Interviewer: What is the target, and where does the binder sit?

Designer: It is an outer membrane beta-barrel domain-containing protein from Flavobacterium. The site spans strands rich in glycine and hydrophobic residues, together with the target's N-terminal helix. The binder is an 87-residue minibinder that meets it with two helices.

Interviewer: The target sequence is: MKKVILTVAAVFAFGFANAQDKSASSDAIKFGVKGGVQFTNFNADFDTDGKTGFYVGGLADFTVSEKFHVQPELLFSAEGAETTDGFDLGISYLRVPVMAKYYVMEGLNIQAGPEVAFKVATAEDIVDDFTKSVDFGLGFGAGYEMTNGLMFDARYNLGLSDINDVDGDPDSIKNTGFQIGLGYRF

The starting binder is: HHLLRFLEEQARVLERKFRAMEEAFRFLREIREWLYRERRRRPGMREWISVAIMAVEGMEFVLALFYRAFQAAYNMVMELIEELRHQ

The two are predicted to dock like this:
Amino acid sequence: MKKVILTVAAVFAFGFANAQDKSASSDAIKFGVKGGVQFTNFNADFDTDGKTGFYVGGLADFTVSEKFHVQPELLFSAEGAETTDGFDLGISYLRVPVMAKYYVMEGLNIQAGPEVAFKVATAEDIVDDFTKSVDFGLGFGAGYEMTNGLMFDARYNLGLSDINDVDGDPDSIKNTGFQIGLGYRF
Amino acid sequence: HHLLRFLEEQARVLERKFRAMEEAFRFLREIREWLYRERRRRPGMREWISVAIMAVEGMEFVLALFYRAFQAAYNMVMELIEELRHQ
């Protein structure tokens, strides 16, 4: 009984998502995977060098209107910076962007949205000790989506919160980065 | 009969998603193989290409998670369809 009820509930939730596809438009909700390379740094009072990293994750693309979509994402994101001496200040986050997408032409869109990120790893233990667990920011970008499901995007990420967790240190440290990649929507 | 038809429609939707995900797997495999060849051909870009390979392998992993979830949903739908057809 409980197993059948759970199965029916899961099928109903999935069917509701696909029924929106029938009632609102042919593709009301799409899912996808995306990943790529990124170039990150800190905006800080001390000098740092940029770091090459990657990101990867999944997305859900909700159609709100013909030209307007809302796309929550869940990304593993290898970020951070290096000191000028080459010491690795890498921070890996689990990022949750919620992107508003506006389509200027078929497939071609511009994007903006808030992001929250949760620290999940650091390159060095000292980086973990001196950085906060949560980062807030904004993402801005553009994307191109092909009818076969292939997509490309580029996004600039601007951290708004100070991630510096050193007691007594007034200096701010904010994440910044540029990402470029591809994905497949289904 | 209404529930049965609904479940059959959902099964067909899931089958379309499987085909799309299978195309995505093939595309990602082709990119990964191309990146391995380019890494050998372009030693000056080895680090960059290695990062790109990690991103593609990560996308394959995430896609596999989606595939397993949809497969579980499909199996549940087909079991329920079979039960209803034997009623």

What kind of evidence do we have?

Designer: All structures and all shifts in binding are computed predictions, with no measurement to confirm them.

Interviewer: The starting binder is our incumbent, the design to beat. What do E23L and A55G do together?

Designer: Predicted binding is greatly reduced. In the incumbent, E23 on helix 1 grazes target Y184, and A55 on helix 2 rests against target G36. Glycine removes that methyl group and may loosen the helix, but this design has no reliable pose, and neither substitution can be blamed alone.

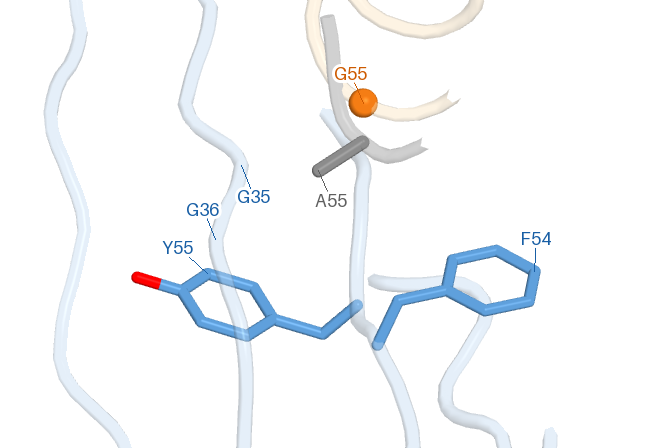
A55G beside target G35, G36 and F54, with the old side chain gray, the new one orange and target residues blue. Only one of the repeated predictions is pictured each time, with dashes for its possible hydrogen bonds; the text follows the consensus of the predictions, so the two can differ.

Interviewer: What about F70P?

Designer: It sharply reduces predicted binding. F70, on helix 2, lies against target F31 and F186. Proline's contacts are uncertain, but it removes an aromatic ring and probably distorts the helix too.

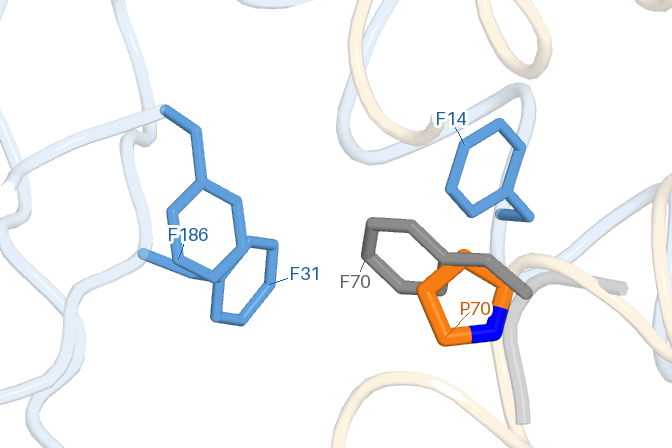
F70P laid onto the earlier design's pose, with target F14, F31 and F186.

Interviewer: How does L63I fare?

Designer: Predicted binding is reduced. L63, on helix 2, touches target V33 and F186. Isoleucine is similarly hydrophobic but branches nearer the backbone, so shape may matter here, although the new pose is too uncertain to show how.

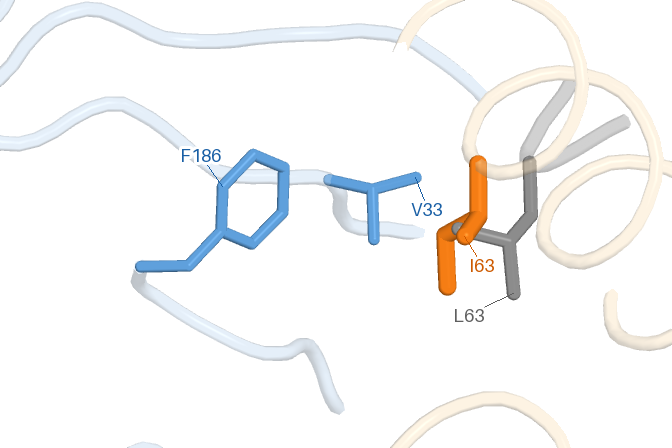
L63I with target V33 and F186.

Interviewer: And A55W?

Designer: Predicted binding is much reduced. The binder's alanine sits close against target G36, where a bulky indole probably lacks room. That is an inference, since this design cannot be placed reliably.

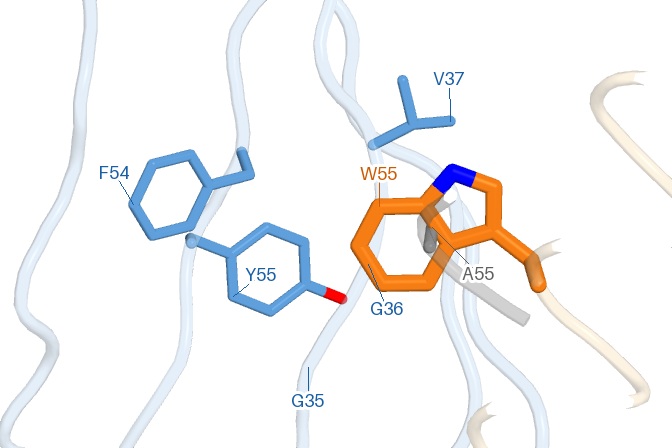
A55W with target G35, G36, V37 and F54.

Interviewer: What happens with L63W?

Designer: There is a large reduction in predicted binding, and no dependable pose. Taken with isoleucine, this suggests that the space beside target V33 and F186 suits leucine's size and shape, and that hydrophobicity alone is insufficient.

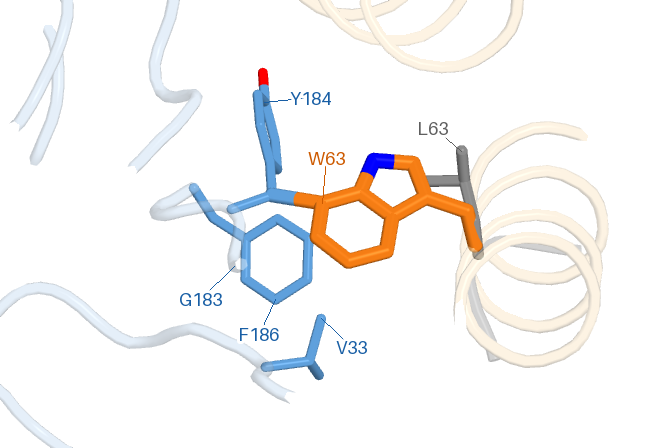
L63W with target V33, Y184 and F186.

Interviewer: How does F70D compare with the incumbent?

Designer: Its predicted binding is greatly reduced. Where aspartate ends up is unclear, but a short, charged side chain is a poor partner for target F31 and F186. Both replacements of the binder's F70 remove the ring, a plausible shared cause.

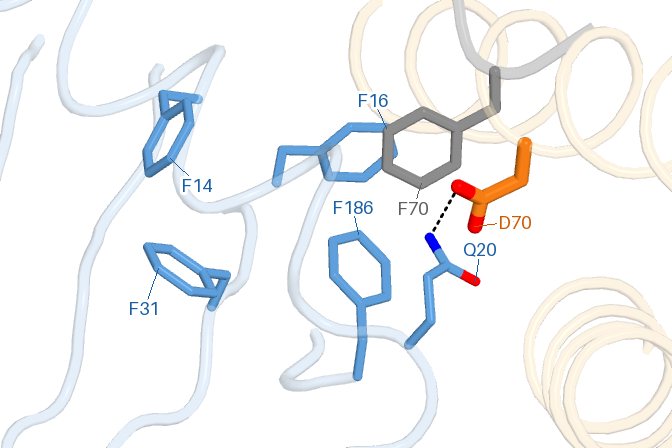
F70D with target F14, F31 and F186.

Interviewer: What does K17Q do?

Designer: It strongly reduces predicted binding. K17, on helix 1, leans on target F186, as lysine's long hydrocarbon stem allows. Glutamine is shorter and uncharged, and without a trustworthy pose I cannot say which difference matters.

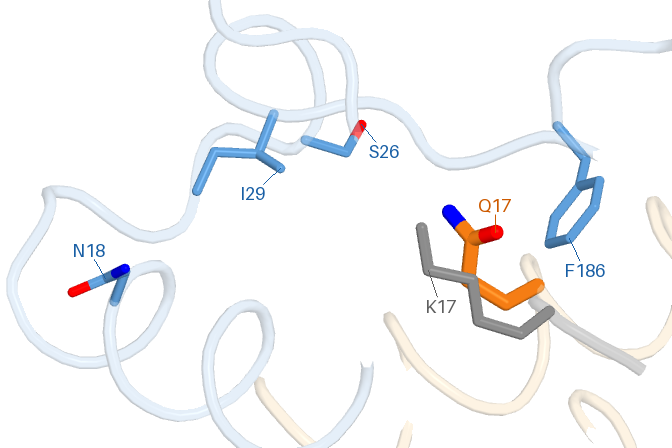
K17Q with target N18, S26, I29 and F186.

Interviewer: And V51N?

Designer: Predicted binding is greatly improved, and this design becomes the incumbent. V51, on helix 2, contacts target V37 and F54. Asparagine keeps F54, meets G53 and hydrogen bonds to T52. The binder's W48 also gains target V37 and Q38, while its F27 gains target L182. An amide can pair with polar groups on a strand as valine cannot, which may help seat the surrounding side chains.

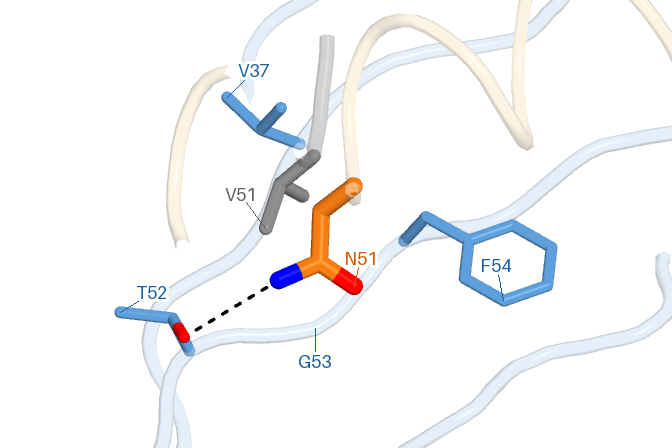
V51N with target V37, T52, G53 and F54.

Interviewer: With N51 in place, what about G58W?

Designer: Predicted binding is heavily reduced. G58, on helix 2, only brushes target V56. Tryptophan reaches target F54 and V56, but the binder's N51 loses target F54 and its V62 loses target G57. The ring seems to wedge the surfaces apart, making contacts at its neighbours' expense.

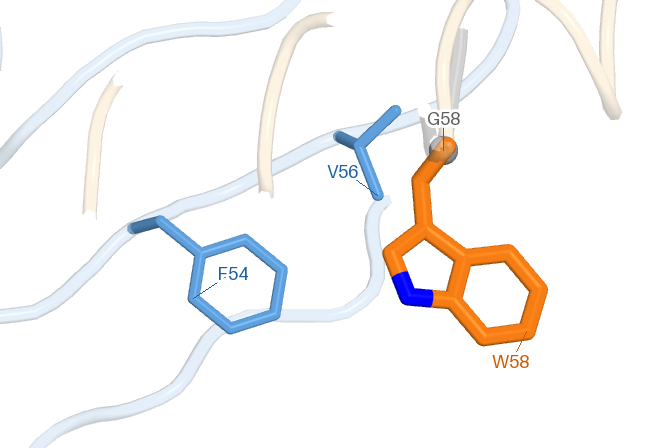
G58W with target F54 and V56.

Interviewer: What comes of combining A20Q and A73L?

Designer: The pair improves predicted binding, and both are carried forward. On helix 1, A20 hardly reaches target Y184 and F186, whereas glutamine settles against F186. On helix 2, A73 has no consistent partner, whereas leucine meets V11 and F14 on the target's helix. Both longer side chains plausibly fill gaps, but their contributions cannot be separated.

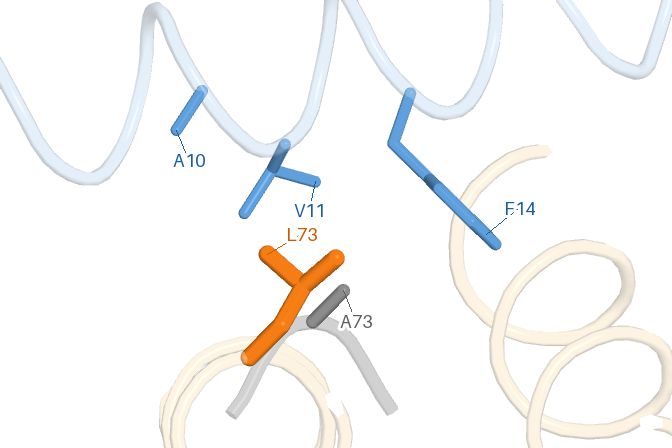
A73L with target A10, V11 and F14.

Interviewer: How about V62E?

Designer: That reduces predicted binding. V62, on helix 2, covers target V33 and G57, and glutamate keeps only G57. The binder's L63 also loses target V33, although its K17 gains target F14. A carboxylate is probably costly to bury on this nonpolar patch.

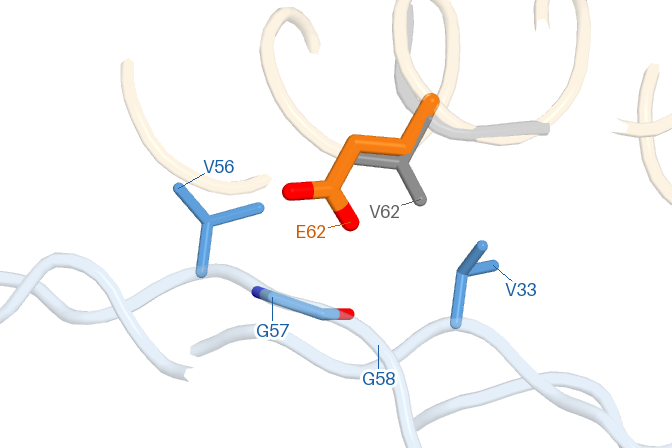
V62E with target V33, V56 and G57.

Interviewer: What does L73M change?

Designer: Predicted binding is essentially unchanged, so the incumbent keeps leucine. Methionine retains target F14 and gives up V11, suggesting some latitude in which hydrophobic side chain sits here.

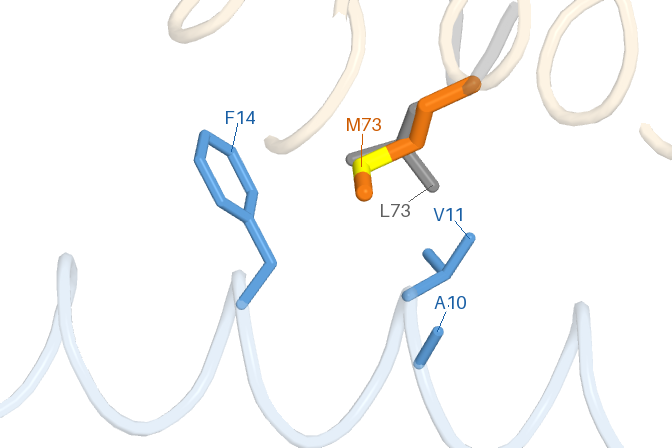
L73M with target A10, V11 and F14.

Interviewer: And A24G?

Designer: Predicted binding is improved, making this the incumbent. A24, on helix 1, presses against target Y184, which glycine only skims. Meanwhile the binder's Q20 gains a backbone hydrogen bond to Y184, its I31 meets target L182, and its F70 meets target F14. Glycine usually costs helix stability, but removing the methyl may let nearby residues fit more closely.

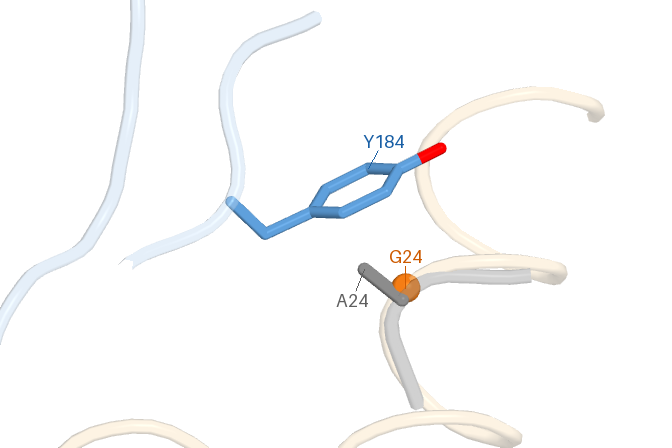
A24G with target Y184.

Interviewer: How does W48A fare?

Designer: It leaves predicted binding about the same, and tryptophan stays. W48, on helix 2, spreads over target V37, Q38, F39 and T52, while alanine just grazes V37 and T52. The binder's E47 loses its hydrogen bond to target T52, and its N51 gains packing there. These contacts do not explain why so much can go with so little effect.

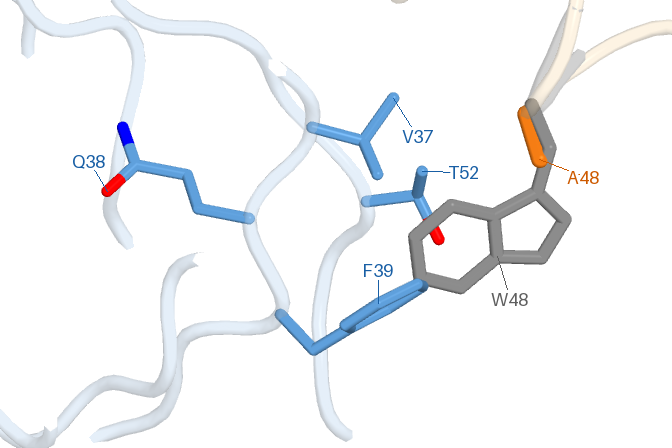
W48A with target V37, Q38, F39 and T52.

Interviewer: What about F6L together with A55L?

Designer: Predicted binding is greatly reduced. F6, on helix 1, contacts target V11, F12 and G15, and leucine keeps only F12. L55 retains alanine's target partners G35, G36 and F54. The binder's L7 loses target V11, and its V13 and L14 lose target F14, though its F27 gains target N148. Poorer packing on the target helix, crowding at binder position 55, or both could be responsible.

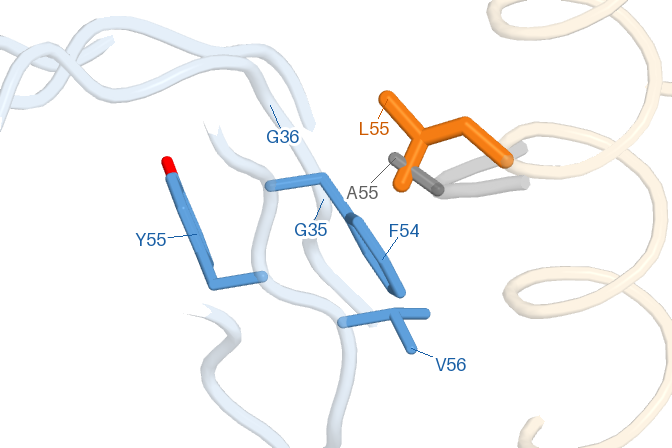
A55L with target G35, G36 and F54.

Interviewer: And L14I?

Designer: Predicted binding is effectively unchanged, so the incumbent stands. Either side chain on helix 1 touches target F14. The binder's W48, F70 and L73 lose target Q38, F186 and V11 respectively, apparently at little cost.

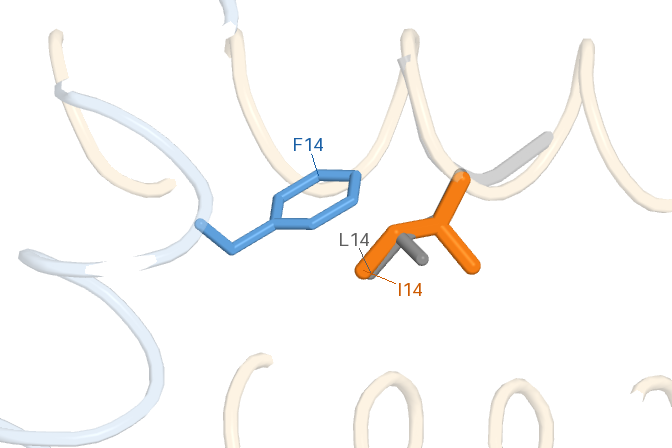
L14I with target F14.

Interviewer: Which design ranks best overall?

Designer: The one carrying A20Q, A24G, V51N and A73L. Its predicted binding is greatly improved over the start, and its interface is modelled with confidence.

Its sequence is: HHLLRFLEEQARVLERKFRQMEEGFRFLREIREWLYRERRRRPGMREWISNAIMAVEGMEFVLALFYRAFQALYNMVMELIEELRHQ

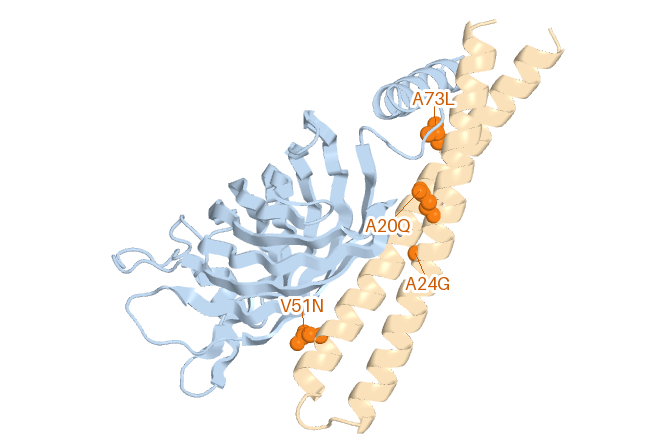
The whole final complex, with the target pale blue, the binder pale orange and side chains that differ from the start as orange spheres.

Interviewer: So what does this target want from a binder?

Designer: The predictions favor a closely fitted hydrophobic face against the strands. Binder M59, V62, L63, F66 and F70 cover the patch around target F31, V33, G57 and F186. Within it, position 63 prefers leucine to isoleucine or tryptophan, 62 prefers valine to glutamate, and 70 prefers phenylalanine to proline or aspartate. The case for M59 and F66 rests on contacts alone.

Where the binder approaches the strands closely, small residues are favored: glycine at 24 and 58, and alanine at 55. Smaller is not automatically better, since the design with glycine at 55 ranks far lower, albeit alongside another substitution. Against the target's helix, binder F6, L14 and L73 supply hydrophobic packing, with isoleucine tolerated at 14 and methionine at 73.

Interviewer: Where do polar residues belong, and what should be avoided?

Designer: They belong around that hydrophobic face. Asparagine is strongly favored over valine at binder position 51, although in the final model it lies against target G53 and F54 while binder E47 supplies the hydrogen bond to T52. Lysine is favored over glutamine at 17, and in that model it both touches target F186 and forms a salt bridge with D27. Binder Q20 engages target Y184 and F186. W48 looks dispensable despite its broad footprint, so contact alone does not establish importance.

The predictions argue against bulk at binder positions 55, 58 and 63, acidic side chains at 62 and 70, and proline in the helix at 70.